User: The target is a Fur family transcriptional regulator from Deinococcus, and the binder is a nanobody. Residues are numbered sequentially along each chain as shown.
Target: MLRKTILHRRSLPRDRIIAVLDEAPGPLKADEVWALASVHRPGLGIATVYRVLKQLMADEQVRAVTLSTGTQYERCPAGGHPHDHPHFLCRQCHVAYDLPSVLFEPQSLAVPFQIDAYELTLHGLCPQCLSTPPRINI
Starting nanobody: QVQLQESGGGLVQPGGSLRLSCIASGRTDSIRTMGWFRQVPGKERTFVSGIGWFSGYTYYVNSVKGRFTISRDRAKNTVYLQMNSLKPEDTAVYYCAAAERGLYFAYWGQGTQVTVSS

In silico complex, binder last:
Amino acid sequence: MLRKTILHRRSLPRDRIIAVLDEAPGPLKADEVWALASVHRPGLGIATVYRVLKQLMADEQVRAVTLSTGTQYERCPAGGHPHDHPHFLCRQCHVAYDLPSVLFEPQSLAVPFQIDAYELTLHGLCPQCLSTPPRINI
Amino acid sequence: QVQLQESGGGLVQPGGSLRLSCIASGRTDSIRTMGWFRQVPGKERTFVSGIGWFSGYTYYVNSVKGRFTISRDRAKNTVYLQMNSLKPEDTAVYYCAAAERGLYFAYWGQGTQVTVSS
């Protein structure tokens, strides 16, 4: 309730950017953050978006993710410990999606490894593009 | 910790309209996205439409674009699905869903039956 009240009385760029990132299906490029955060807020500049994103990253509320389409931004998970989660890139609309974390079981390795991180990106068609009737081509 | 209650399902002729409602209760301040899924018996539950709770940005599968409209009333903690130009293939149990982040839907309603039949 308190956060709703703050957003209704005034929409700070920081609060709008957080809401946009929380509601997105996956990480967003800075221009996508800017476009979504600018709804009903004329005059929000892209430079402000970059500055706020930099501040949010310093505060560990946002992280940058490198995907084949470039740097994208997402909210950090609750609890403060990043579990890398897979991303899905749609080849048609180019939207990035978060997928559920996949637990890697070290017991499946014959020898012990200390695994500090992993990255997994899947490619294909997203649910929106998959359910689009294909245009009847020639 | 979030409870969802659907209403508005029923029997309708092809070409007709229905409006589904879903009221959220409990810890609603954690909700970031709400949406609708549907399930035909014997098949997996599939995404239909979603809406960002604060931004109002909408998501649709293409099979319903132009026919279905999702909306929300934040003061009433309610999400709506206006379904127009209904087809027999829209027959399903419709579930309301809520997410605390993105499209990770963790809270579900009991479902409401929609039947499109002559």
């Amino acid at each position: 309730m308190l956060r709703k009240t703050i957003l209704h009385r005034r929409s700070l760029p920081r609060d709008r950017i957080i809401a946009v990132l929380d509601e997105a299906p996956g990480p967003l490029k800075a221009d996508e953050v800017w476009a979504l955060a600018s709804v009903h807020r004329p005059g929000l500049g892209i430079a402000t978006v970059y500055r706020v994103l930099k501040q949010l990253m310093a505060d560990e509320q946002v992280r940058a993710v490198t995907l084949s389409t470039g740097t994208q931004y997402e909210r950090c998970p609750a609890g403060g410990h990043p579990h890398d989660h897979p991303h899905f890139l749609c080849r048609q609309c180019h939207v990035a999606y978060d997928l559920p974390s996949v637990l890697f079981e070290p017991q499946s390795l014959a020898v012990p490894f200390q695994i500090d991180a992993y990255e997994l990106t899947l490619h294909g068609l997203c649910p929106q593009c998959l359910s689009t009737p294909p245009r009847i081509n020639i | 910790q979030v409870q969802l209650q659907e209403s508005g399902g029923g029997l309708v002729q092809p070409g007709g309209s229905l409006r589904l409602s879903c009221i959220a209760s409990g810890r609603t301040d954690s909700i970031r996205t709400m949406g609708w899924f549907r399930q035909v018996p014997g098949k997996e539950r599939t995404f239909v439409s979603g809406i960002g709770w604060f931004s109002g940005y909408t998501y649709y599968v293409n099979s319903v674009k132009g026919r279905f409209t999702i909306s929300r009333d934040r003061a009433k903690n309610t999400v709506y699905l206006q379904m127009n130009s209904l087809k027999p293939e829209d027959t399903a149990v419709y579930y309301c869903a809520a997410a605390e982040r993105g499209l990770y839907f963790a809270y579900w309603g009991q479902g409401t039956q929609v039947t499109v039949s002559s």
Structures and binding outcomes alike are computed here, and none has been measured. The first mutation is L103→G, in CDR3. What does it do?

Expert: The mutant ranks lower than the starting design, which stays the incumbent. L103 packs against the target's P25 and Y97. The model gives no reliable placement for G103, so its contacts can't be compared. Glycine has no side chain, and losing that greasy contact is a likely reason for the drop.

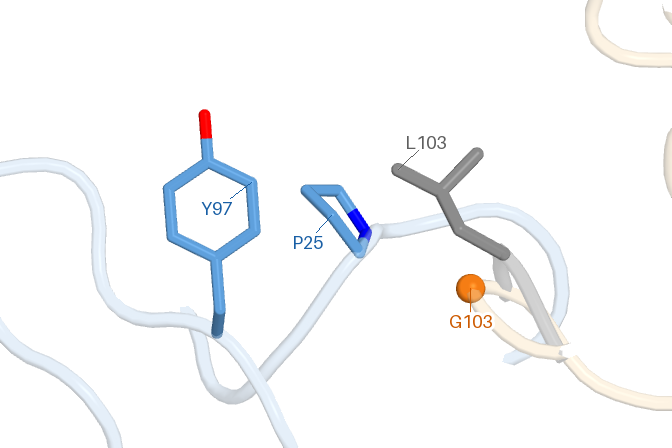
L103→G near the target's P25 and Y97, laid onto the earlier design's pose, with the old side chain gray, the new residue orange and the target's residues blue. Dashes in these pictures mark polar contacts in a single prediction; the text goes by what most predictions agree on, which may be fewer bonds.

User: Next, two CDR2 mutations arrive together: F54→W and Y59→I. How does the double mutant compare?

Expert: It scores far above the starting design and becomes the incumbent, so W54 and I59 are carried forward. F54 packs on the target's L7, A19 and E23; W54 packs on R10 and E23, and its backbone keeps a hydrogen bond to E23. Y59 uses its side chain to hydrogen-bond the backbone of E23 and also packs on P25, whereas I59 packs on Y97 and Q128. The whole pose shifts, and the binder's Y57 now reaches P25. Larger and greasier side chains may suit this surface, but the gain can't be assigned to either mutation alone.

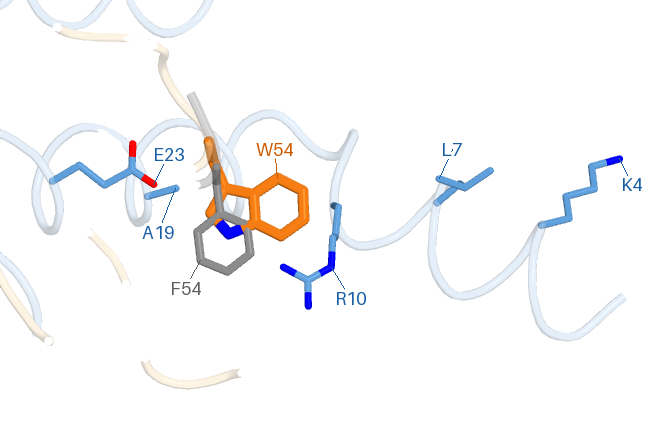
F54→W with the target's K4, L7, R10, A19 and E23.

User: Back to position 103, now with L103→Y. Where does that land?

Expert: Level with the incumbent, so L103 stays. Y103 keeps the contact with the target's P25 but loses the one with Y97. Nearby, the binder's I59 picks up P25 while R32 lets go of E23. Leucine and tyrosine both offer a sizeable side chain where glycine offers none, which may be why this swap costs so little.

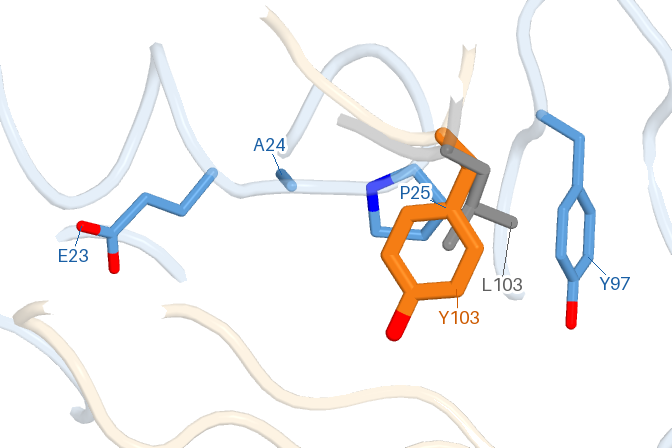
L103→Y with the target's E23, A24, P25 and Y97.

User: What about W53→L in CDR2?

Expert: This mutation is predicted to improve binding, and L53 joins the incumbent. Position 53 itself looks unchanged: its backbone hydrogen-bonds the target's E23 before and after, and neither side chain has a listed contact. The differences are next door, where W54 now packs on R16, A19 and V20 instead of E23. One possibility is that the smaller leucine leaves its neighbor more room, though the contacts at 53 don't show this directly.

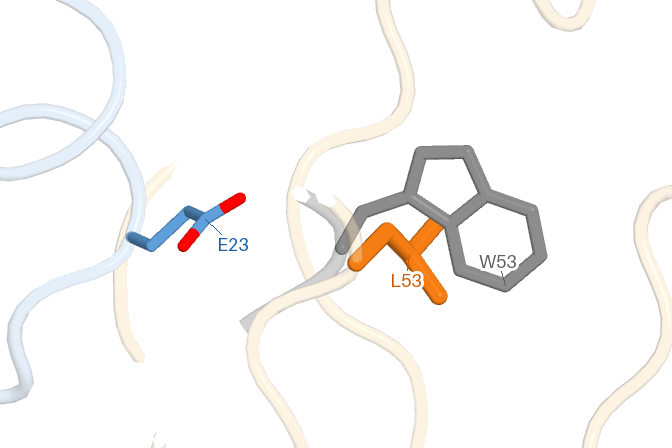
W53→L beside the target's E23.

User: Then a pair: R32→F in CDR1 with L53→F in CDR2. What is the result?

Expert: Predicted affinity is much lower, and the incumbent keeps both R32 and L53. R32 packs on the target's D22 and forms a salt bridge with it, while L53 contributes its backbone hydrogen bond to E23. Neither phenylalanine is placed reliably, so there are no new contacts to weigh. Phenylalanine carries no charge to pair with D22, a plausible part of the loss, but the two mutations can't be separated here.

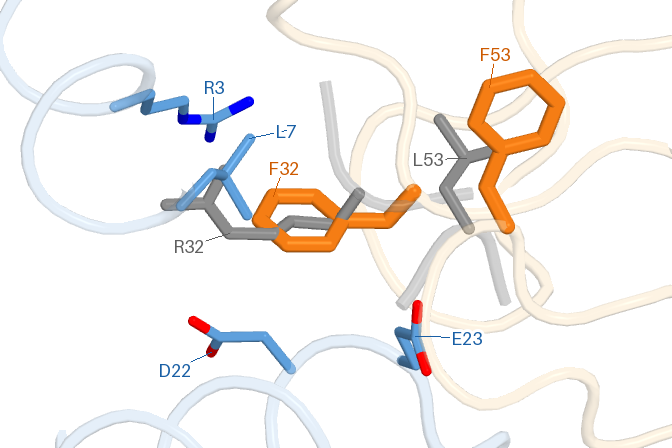
R32→F and L53→F near the target's R3, L7, D22 and E23.

User: G102→D puts an acid in CDR3. How does it fare?

Expert: It is computed to be strongly unfavorable, so G102 remains. G102 pairs backbone to backbone with the target's D22. The mutant has no trustworthy pose, so the fate of that hydrogen bond is unknown. Aspartate would bring a negative charge, and extra bulk, close to a residue that is already negative, which probably counts against it.

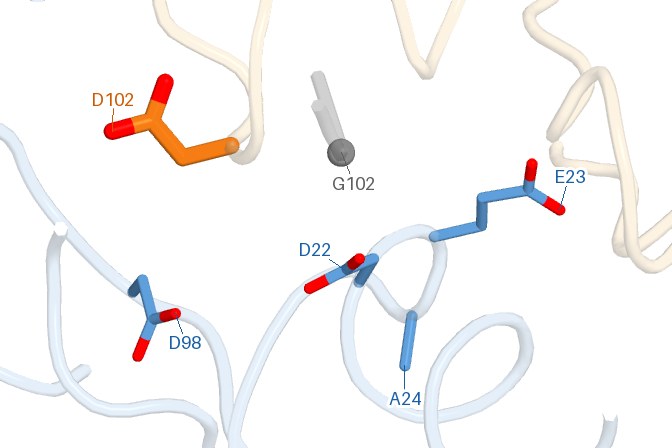
G102→D near the target's D22, E23, A24 and D98.

User: And R32→K, which keeps the positive charge?

Expert: There is no meaningful change, and the incumbent keeps R32. K32 packs on the target's D22 and E23, although the salt bridge to D22 is no longer listed. The binder's Y57 also moves, leaving L36 to pack on E23 and hydrogen-bond that residue's backbone through its side chain. Lysine's positive charge still suits this acidic patch, which may explain the near-equal score.

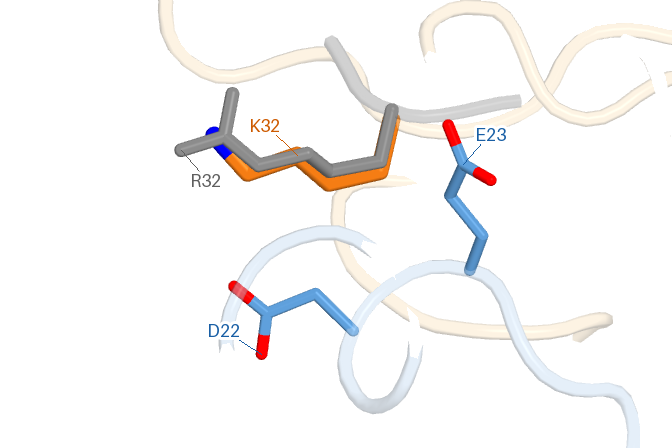
R32→K with the target's D22 and E23.

User: At position 59, which now holds isoleucine, consider I59→W. What happens?

Expert: The mutant ranks far below the incumbent, and I59 stays. I59 packs on the target's P25 and Q128; W59 loses both and only just comes near E23. Y57 also drops its contact with P25, and N62 loses a backbone-to-backbone hydrogen bond with P127. Tryptophan is probably too large for this spot.

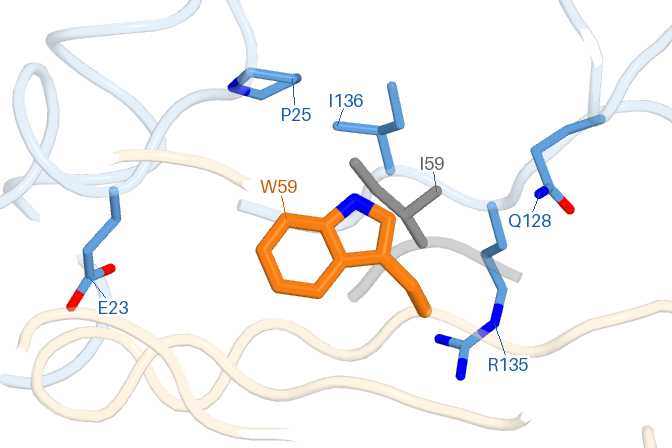
I59→W with the target's E23, P25, Q128, R135 and I136.

User: Now a polar residue at 53, L53→N. Does the score move?

Expert: Hardly; the mutant matches the incumbent, and L53 is retained. The backbone hydrogen bond to the target's E23 survives. Around it, R32 gains packing on E23 and W54 gains V39. Since the side chain at 53 has no listed contact, its polarity may matter little.

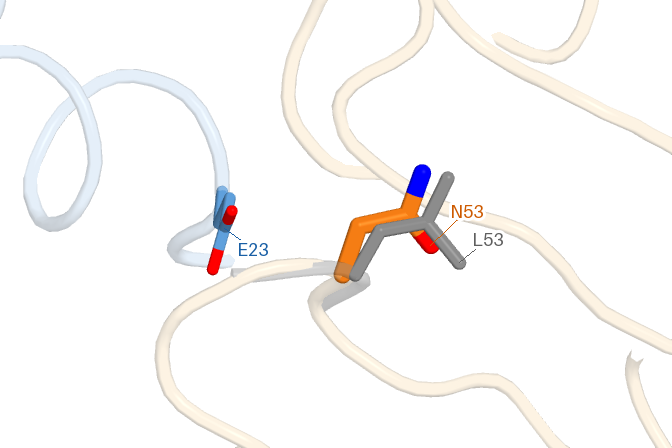
L53→N beside the target's E23.

User: In CDR1, T33→V swaps a hydroxyl for a methyl group. What is the outcome?

Expert: It scores above the incumbent and replaces it, carrying V33 forward. T33 merely sits near the target's E23, while V33 packs on it, and R32 next door now packs on E23 as well. The less polar side chain may settle more easily at this close-packed edge, but the contact gains are modest.

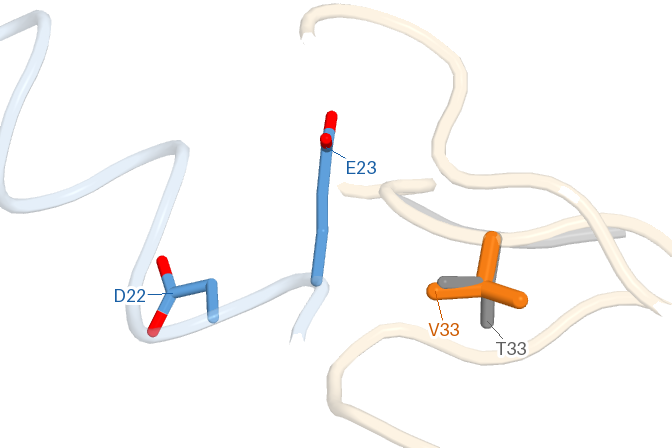
T33→V with the target's D22 and E23.

User: Another pair, this time in CDR3: E100→L and R101→F. How does that mutant do?

Expert: Much worse by prediction, so E100 and R101 both stay. Residue 100 makes only slight contact with the target's D22 either way. R101 packs on D22 and R75, and its side chain hydrogen-bonds the backbone of R75; F101 keeps only the packing on D22. Losing a charged, hydrogen-bonding side chain is a reasonable suspect, but the mutations came together, so the blame stays shared.

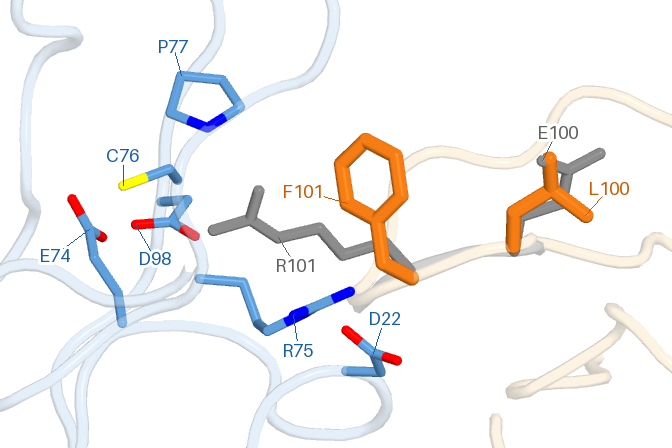
E100→L and R101→F with the target's D22, E74, R75, C76, P77 and D98.

User: I59→V is a smaller step at position 59. Is it enough to matter?

Expert: Yes, the mutant ranks lower, and I59 stays in the incumbent. V59 still packs on the target's Q128 but gives up P25. Valine is one carbon shorter than isoleucine, so it probably fills this spot less completely.

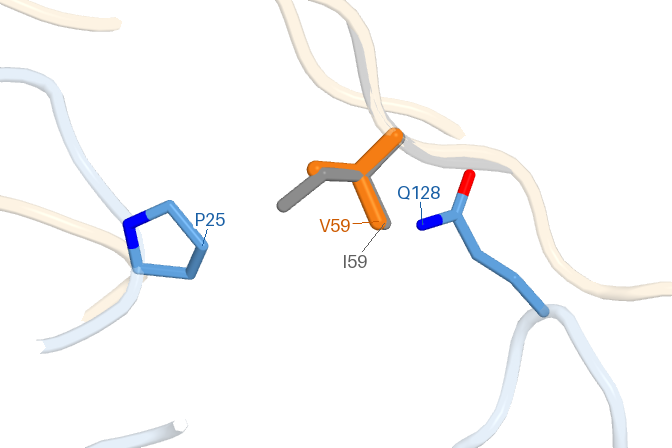
I59→V with the target's P25 and Q128.

User: And L53→M?

Expert: Predicted affinity is essentially unchanged, and L53 remains. The backbone hydrogen bond to the target's E23 is there before and after, with no other contact change listed. As with asparagine, the side chain seems to have little influence here.

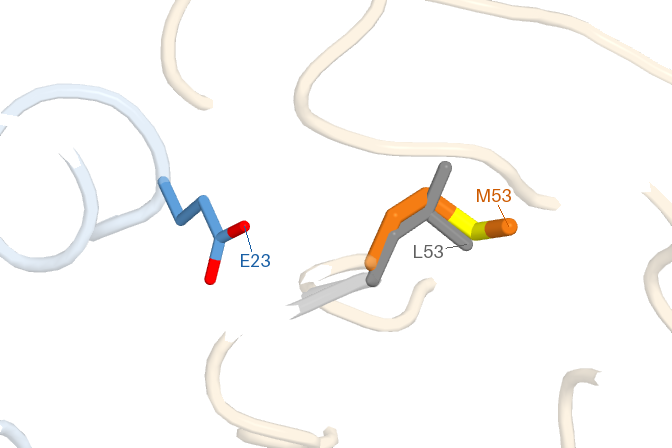
L53→M beside the target's E23.

User: G52, also in CDR2, sits close to the target's E23. What does G52→E do?

Expert: It is predicted to impair binding severely, and G52 stays. The glycine makes only a slight contact with E23, and the glutamate has no dependable pose. Added bulk is one likely problem, and a second negative charge near E23 may be another.

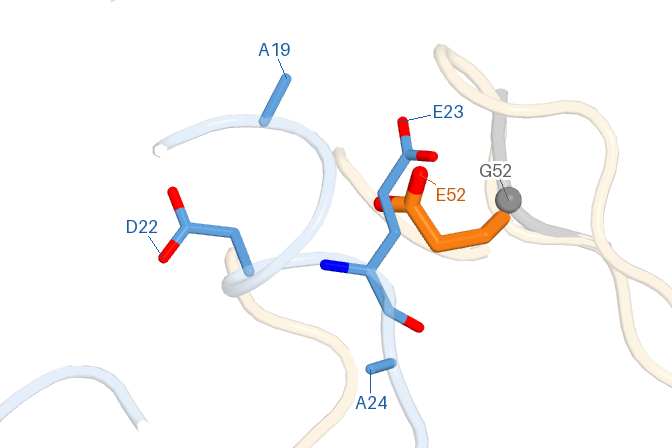
G52→E near the target's A19, D22, E23 and A24, laid onto the earlier design's pose.

User: With G52→Y the new side chain is uncharged. How does that compare?

Expert: It too falls far below the incumbent, which keeps G52. Again the model finds no reliable placement, so there are no contacts to compare. Tyrosine brings no negative charge, so charge can't be the whole story at 52; size is the simpler explanation for both mutants.

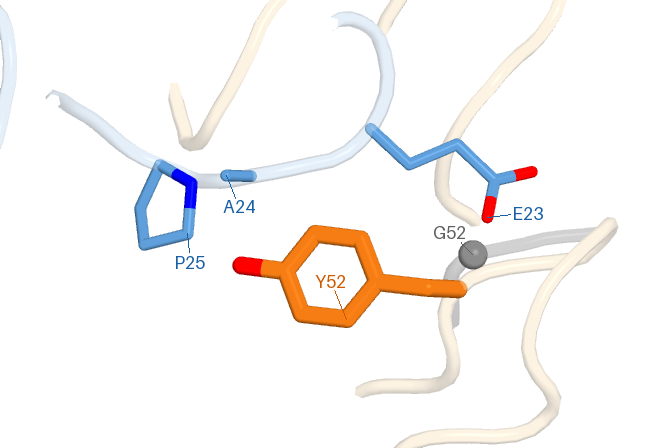
G52→Y near the target's E23, A24 and P25.

User: Last in CDR3, Y104→L. What is its effect?

Expert: The mutation is computed to be unfavorable, and Y104 stays. The contacts don't clearly explain why. Y104 packs on the target's D98, while L104 packs on D98, L99 and P100, and R101 gains salt bridges with E74 and D98. On the other side, Y57 loses L36 and Y60 loses its backbone hydrogen bond to Q128. Those distant losses may outweigh the local gains, but that is only a guess.

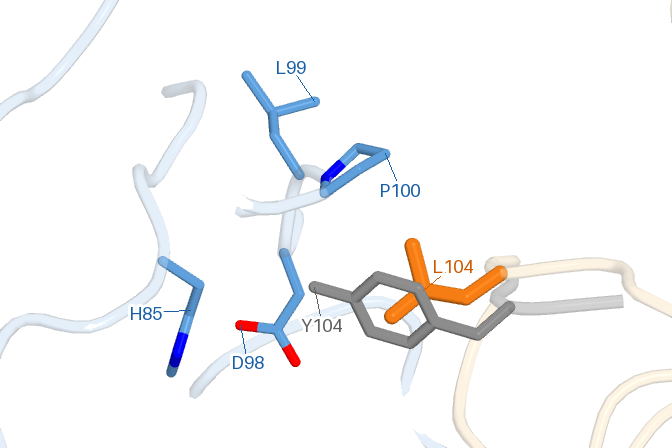
Y104→L with the target's H85, D98, L99 and P100.

User: Which design stands at the end?

Expert: The incumbent with T33→V, W53→L, F54→W and Y59→I, which is predicted to bind far better than the starting design.
Final nanobody: QVQLQESGGGLVQPGGSLRLSCIASGRTDSIRVMGWFRQVPGKERTFVSGIGLWSGYTIYVNSVKGRFTISRDRAKNTVYLQMNSLKPEDTAVYYCAAAERGLYFAYWGQGTQVTVSS

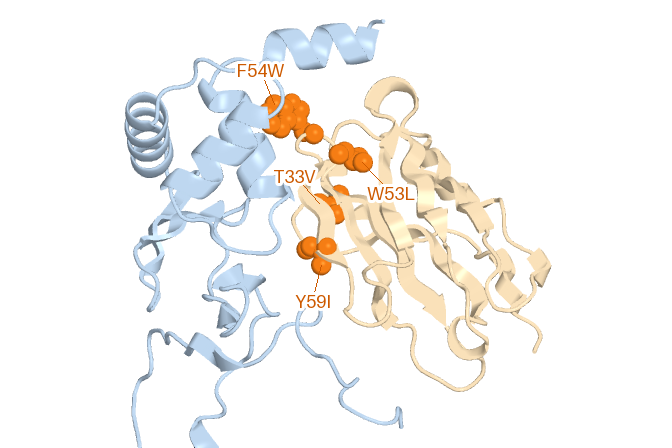
The whole final complex, with the target pale blue, the nanobody pale orange and the side chains that differ from the start shown as orange spheres.

User: So what does this target want from a binder?

Expert: The predictions favor a binder built around the target's acidic pair, D22 and E23, with greasy contacts on either side. Position 32 wants a positive charge: arginine and lysine score alike, and phenylalanine fails, though only alongside a second mutation. V33 is favored over threonine beside E23.

In CDR2, keep G52, since both larger residues tried there score far lower. Position 53 works through its backbone: leucine, asparagine and methionine are equivalent, while tryptophan scores lower. W54 packs on R16, A19, V20, A37 and H40 in the final model, but its benefit was only seen together with Y59→I. Position 59 wants a mid-sized greasy side chain, with isoleucine above valine and far above tryptophan.

In CDR3, L103 or tyrosine can cover P25, and glycine can't. G102 sits against D22, where an acid is best avoided. Y104 is preferred to leucine for reasons the contacts leave open. R101 is worth keeping for its bond to the backbone of R75, with the caution that it was only changed together with E100.